Nanobody mutations at the surface of FeoA

A lone arginine stands out among the mostly small and nonpolar residues of this site on FeoA, from Candidatus Koribacter versatilis. The binder is a nanobody, numbered sequentially along its chain. All structures and binding changes here come from computation, not experiment.

Target: MAAKAAARKPGVSLDRVPNHTEIEIVALPNDVEHVKMLGQLGIREEERAHVRAIAPMGGPILLEIGGSAVAIARGVAKRIRVRVV

Starting nanobody: QVQLQESGGGLVQAGGSLRLSCAASGSISSRDFMTWYRQAPGKQREWVATMLTERKIVYASSVEGRFTLSRDNAKNTVYLQMNSLKPEDTAVYYCNLIRRYGDYWGQGTQVTVSS

This is the structural model for those sequences.
Amino acid sequence: MAAKAAARKPGVSLDRVPNHTEIEIVALPNDVEHVKMLGQLGIREEERAHVRAIAPMGGPILLEIGGSAVAIARGVAKRIRVRVV
Amino acid sequence: QVQLQESGGGLVQAGGSLRLSCAASGSISSRDFMTWYRQAPGKQREWVATMLTERKIVYASSVEGRFTLSRDNAKNTVYLQMNSLKPEDTAVYYCNLIRRYGDYWGQGTQVTVSS
């Protein structure tokens, strides 16, 4: 019998969603410092956000979450999993 | 619809300064993201800076400390003050207004920094 405790991290990385897309945060990076920093920006699992733009040439993800505007570095965004809603 | 017009580009010596303007045809909301990109010949468009709010501005590492974004709401205009210019800053600079549902671009202004 296979165990049921499979990881619950479906979806896509934040840096791959289209511009002007509503998303839900599914999973955050697995280290304490990033989780703290993102939480201070309002980026937490199950939060909804609107992706305004993915800046080209390694630029940030520009998004709106919890009434706040934030810029997420591309490297961090690659480690955030989201679901398009 | 919003139309954007950049101005203030030109030829400047290395170490010099320029101020670019981006005038919008309508009101710029406090929720609009005002962004500058640049594109050098033969290269991809590169992000320069974004005003997320009047108090929250982010810059590309290549320009931080040298470039400053500001905004004049009465004139519906965003400014990019460029100091300590380098030949590497030579590019066409584009203003971009990003709304919740809409993405507006200017036609660009040329900045040329001679060594």

That arginine is target R52, near the acidic E64. The site also includes the P56–P60 stretch and a strand carrying A69, V70 and A71. Each mutant is built on and compared with the baseline, the best design so far.

1. Q: What does L52Q do in CDR2? A: Predicted affinity falls sharply. Binder L52 lies against target A69, V70 and A71, whereas the mutant has no reliable pose. A polar amide probably suits this nonpolar patch poorly.

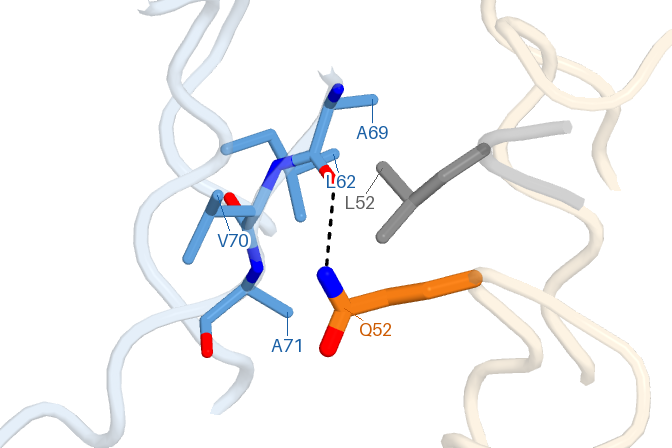
L52Q beside target L62, A69, V70 and A71, with the old side chain gray, the new one orange and target residues blue. Here and below, any dashes link polar atoms that lie close in one sampled model; the description keeps to bonds found in a majority of the models.

2. Q: How does T53V, also in CDR2, fare? A: Computed binding goes far down, and the mutant cannot be placed with confidence. Binder T53 only grazes target A69, so contacts explain little. Valine has a similar shape but lacks the hydroxyl, which may support the loop.

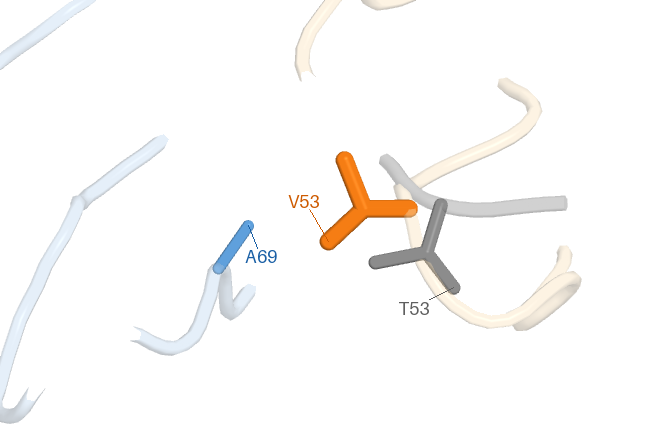
T53V beside target A69.

3. Q: What follows from R31W in CDR1? A: It is predicted to be very damaging. Binder R31 forms a salt bridge with target E64 and a backbone hydrogen bond with R52, despite their like charges. Tryptophan cannot keep the salt bridge, a plausible reason why no dependable pose emerges.

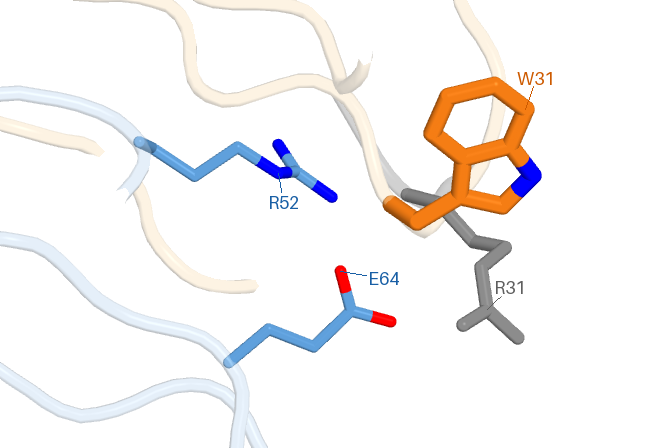
R31W overlaid on the earlier pose, with target R52 and E64.

4. Q: What about L52F? A: Predicted affinity falls steeply, and the pose becomes uncertain. Phenylalanine is nonpolar like leucine, so greasiness alone is not enough against target A69, V70 and A71. The rigid ring may fit badly.

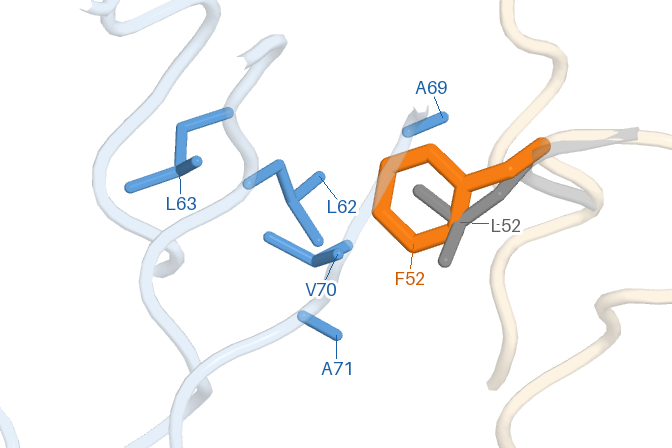
L52F overlaid on the earlier pose, with target L62, L63, A69, V70 and A71.

5. Q: What does D103N do in CDR3? A: Computed binding goes up, and this mutant becomes the baseline. Binder D103 brushes target N19 and H20; in a shifted pose, N103 brushes P56. Binder Y37 gains a hydrogen bond to the P56 backbone, F33 reaches A53, and R45 replaces Q44 against M57, while Y37 and W47 leave A55. Removing the charge may help indirectly, through this repositioning.

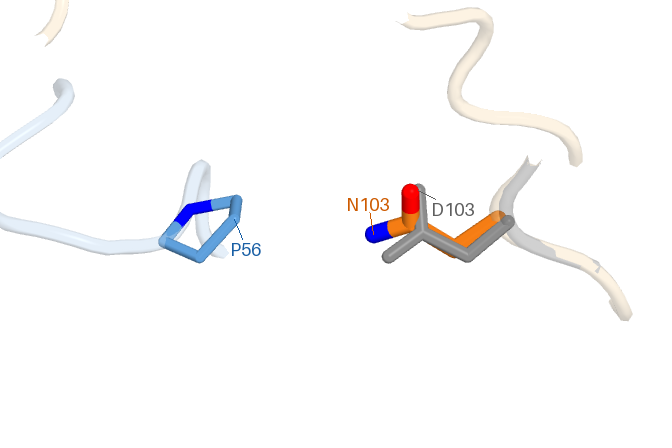
D103N beside target P56, with the old binder overlaid on the new pose.

6. Q: How does T50F in CDR2 fare? A: It is predicted to destabilize the complex greatly. Binder T50 makes only light contact with target P60 and L62, and the mutant finds no convincing pose. The ring may lack room among its present neighbors.

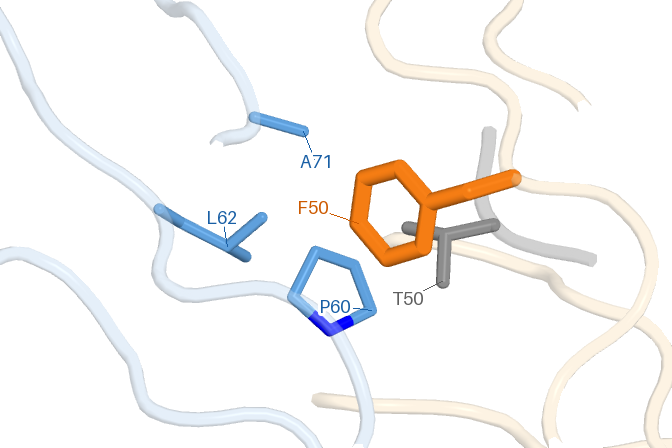
T50F with target P60, L62 and A71.

7. Q: What happens with F33E in CDR1? A: Predicted affinity falls a long way, with no trustworthy pose. Binder F33 covers target R52, A53, L62 and A69. Although glutamate could in principle pair with R52, burying its charge against the nonpolar residues is probably costly.

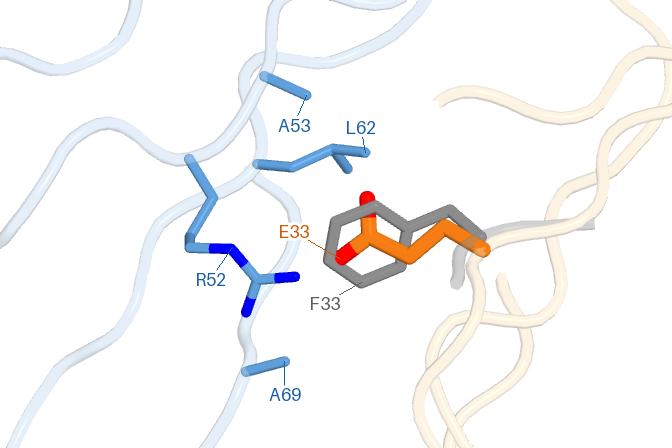
F33E overlaid on the earlier pose, with target R52, A53, L62 and A69.

8. Q: What do L52R and N103T do together? A: The pair is predicted to be highly damaging, leaving the pose unresolved. Arginine brings charge to the leucine's place on target A69, V70 and A71, while threonine replaces a residue that just skims P56. Earlier results at binder position 52 make arginine the likelier cause, but neither mutation is isolated.

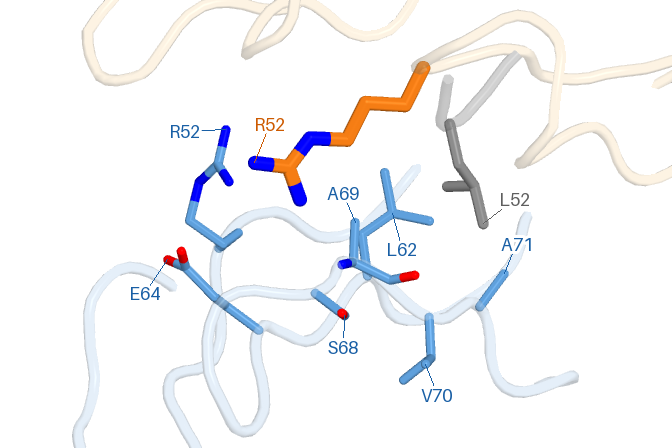
L52R overlaid on the earlier pose, with target residues including L62, A69, V70 and A71.

9. Q: What about T50F with K56N, both in CDR2? A: Computed binding goes down. Binder F50 rests on target P60, L62 and A71. N56 touches A71 but lacks the hydrogen bond that K56 makes to the A69 backbone. Binder W47 gains a backbone hydrogen bond with M57, and F33 loses A53. The added contacts evidently do not guarantee a better design.

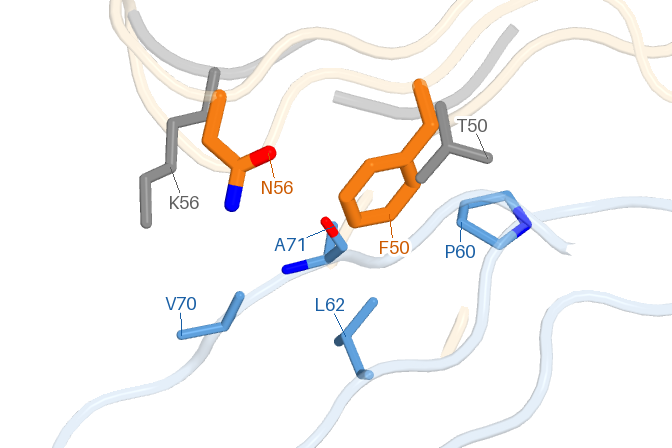
K56N and T50F with target P60, L62, V70 and A71, the old binder overlaid on the new pose.

10. Q: How does F33L combine with K56N? A: Predicted affinity rises greatly, and both mutations enter the baseline. Of the phenylalanine's partners, binder L33 keeps only target L62. N56 lies against A71 and hydrogen-bonds to its backbone, replacing the lysine's bond to A69. Binder R31 trades its backbone hydrogen bond with R52 for one to the G67 backbone and settles against R52 and A69. The smaller leucine may make room for this, though the credit belongs to the pair.

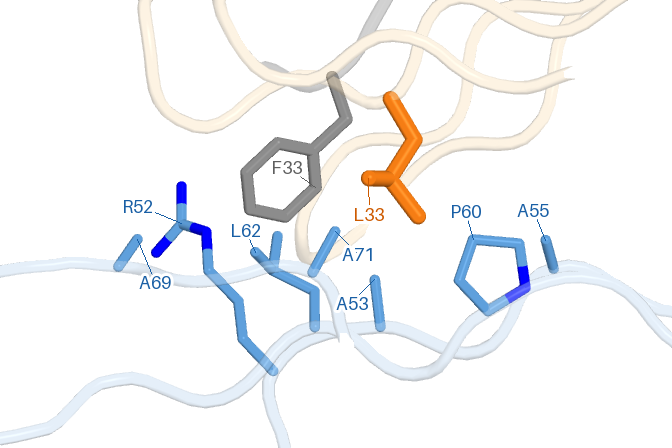
F33L with target residues including R52, A53, L62 and A69.

11. Q: What results from T50F with N103D? A: Computed binding drops heavily, and no pose is secure. The ring replaces a threonine touching target P60, and charge returns to binder position 103, which now has no steady target contact. Both substitutions have fared badly before, so either could be responsible.

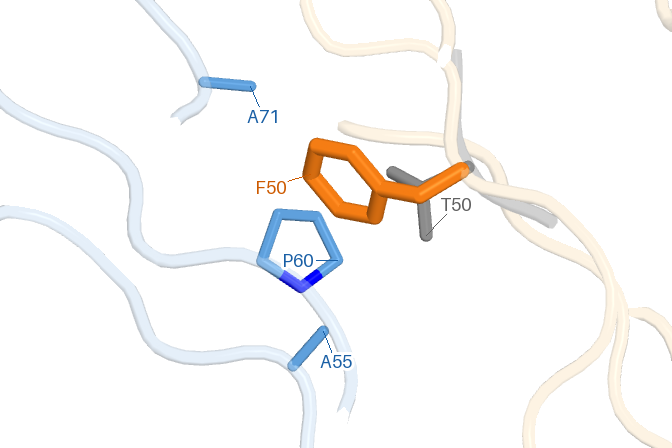
T50F overlaid on the earlier pose, with target A55, P60 and A71.

12. Q: What do L33T, V58L and Y101F do across the three CDRs? A: They are predicted to destabilize the complex severely. Binder T33 still touches target L62, F101 still touches H20, and L58 meets P60 and A71 instead of A73. However, binder R31 loses its hold on R52, G67 and A69. That loss may matter, but it cannot be assigned to one mutation.

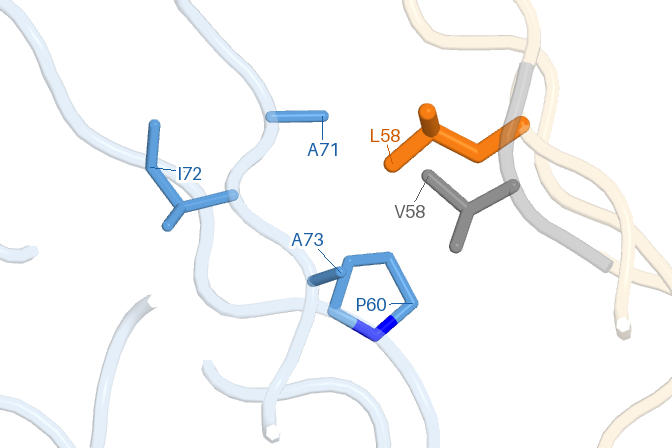
V58L with target P60, A71, I72 and A73.

13. Q: How does R99G in CDR3 fare? A: Predicted affinity falls markedly. Neither residue contacts the target steadily, yet binder R31 slips off target R52 and A69, and binder R100 loses its backbone hydrogen bond to H20. The effect looks indirect, perhaps through a looser loop in this setting.

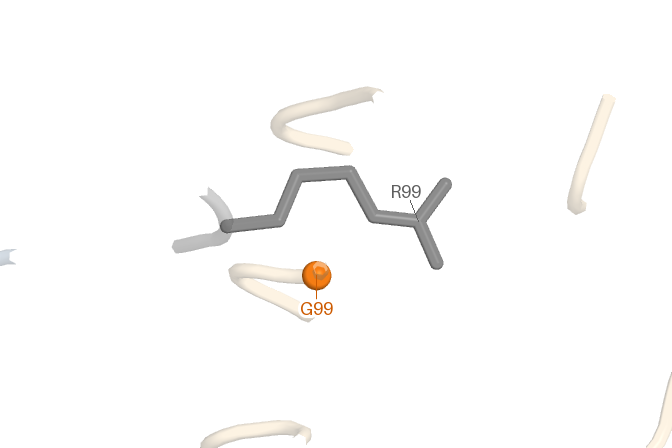
R99G, with no target residue near enough to draw.

14. Q: What happens when T50F, L52M and R99G come together? A: The combination is predicted to be advantageous and becomes the baseline. Binder F50 extends beyond target P60 to A71, I72 and A73. M52 keeps the leucine's contacts with L62, A69, V70 and A71, while G99 grazes R52. Binder R31 regains its backbone hydrogen bond with R52, L33 reaches P60, and W47 leaves P60 and bonds to the G58 backbone. T50F and R99G each hurt alone on earlier baselines; flexible methionine may accommodate them, but it is never tested separately.

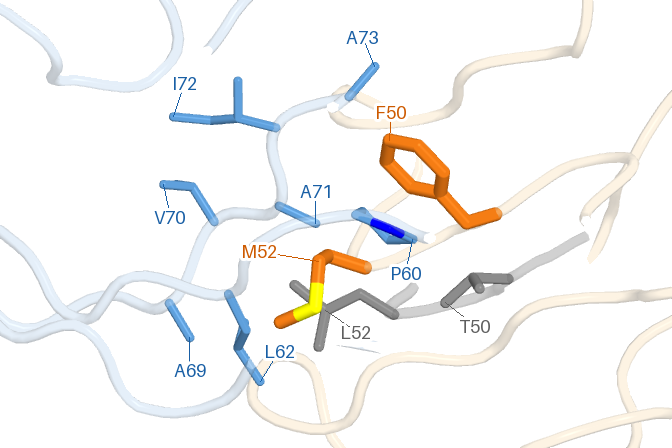
L52M and T50F with target P60, L62 and A69–A73.

15. Q: What does R55Q do in CDR2? A: It is predicted to be tolerated, with essentially no change, and the baseline keeps R55. Both side chains only skim target L41, so charge here seems to matter little.

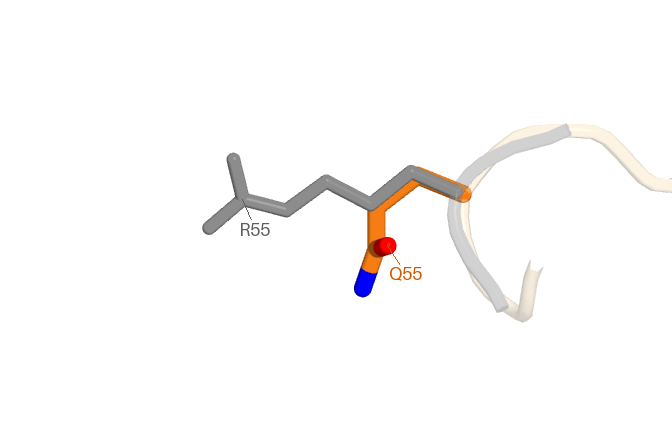
R55Q, with no target residue within drawing range.

16. Q: What about F50A? A: Computed binding stays about level, and the baseline keeps F50. Binder A50 touches only target P60, giving up A71, I72 and A73. Binder W47 returns to P60 and bonds to the M57 backbone instead of G58, and N56 closes onto A71. These adjustments may compensate, so the ring appears dispensable.

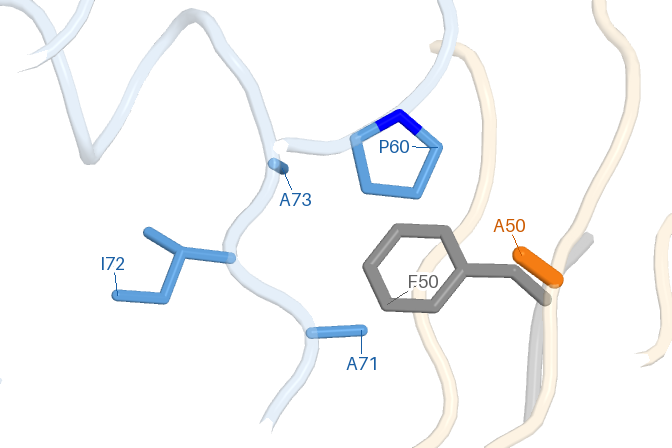
F50A with target P60, A71, I72 and A73.

17. Q: How does F50I fare? A: Predicted affinity falls substantially. Binder I50 also keeps only target P60, but the pose shifts: binder R31 loses G67 and A69, and L33 moves from P60 to R52. Since both alanine and phenylalanine are accepted, size alone is no explanation; isoleucine's particular shape may displace the binder.

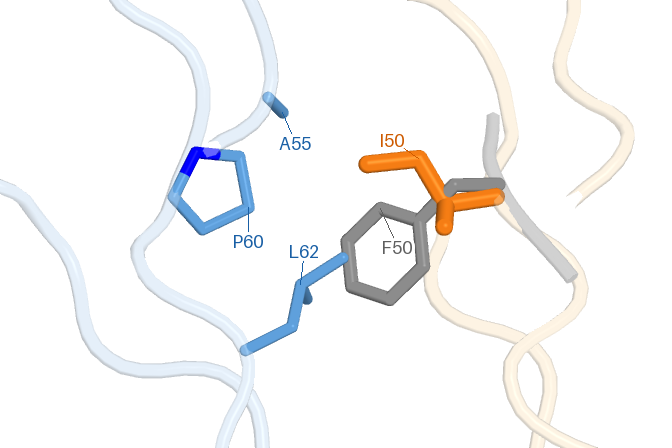
F50I with target A55, P60 and L62, the old binder overlaid on the new pose.

The best design is mutant 14, carrying F33L, T50F, L52M, K56N, R99G and D103N. Its modelled interface is confident, and its predicted binding is far better than the starting nanobody's.

Final nanobody: QVQLQESGGGLVQAGGSLRLSCAASGSISSRDLMTWYRQAPGKQREWVAFMMTERNIVYASSVEGRFTLSRDNAKNTVYLQMNSLKPEDTAVYYCNLIGRYGNYWGQGTQVTVSS

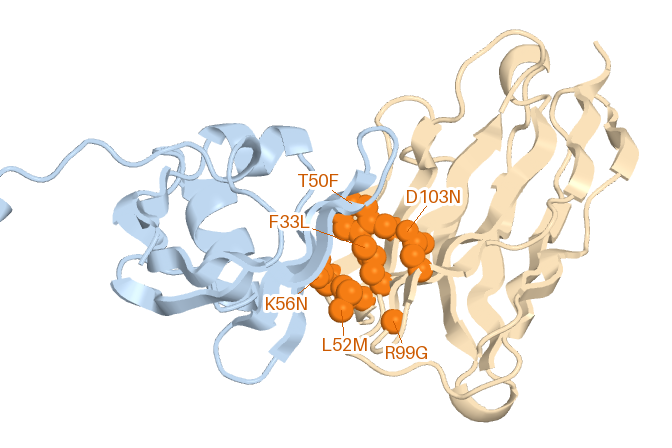
The final complex, with the target pale blue, the binder pale orange and side chains that differ from the start as orange spheres.

What does this target want? The predictions favor arginine at binder position 31, pairing with target E64 and reaching G67 and A69. At binder position 52 they favor a flexible nonpolar chain, leucine or methionine, over L62 and A69–A71. Leucine at 33 does well together with asparagine at 56, which bonds to the A71 backbone. Position 50 faces P60 and accepts phenylalanine or alanine in the final setting. Binder Y37, R45, W47 and W105 hold the target's P56–G59 stretch and I98 covers A53 and A55, though none is tested by mutation. Away from the main contacts, the predictions prefer threonine to valine at 53 and asparagine to aspartate at 103.

They disfavor tryptophan at 31, glutamate at 33, isoleucine at 50, and polar or aromatic side chains at 52. T50F and R99G are best avoided alone, as they come out ahead only together with L52M.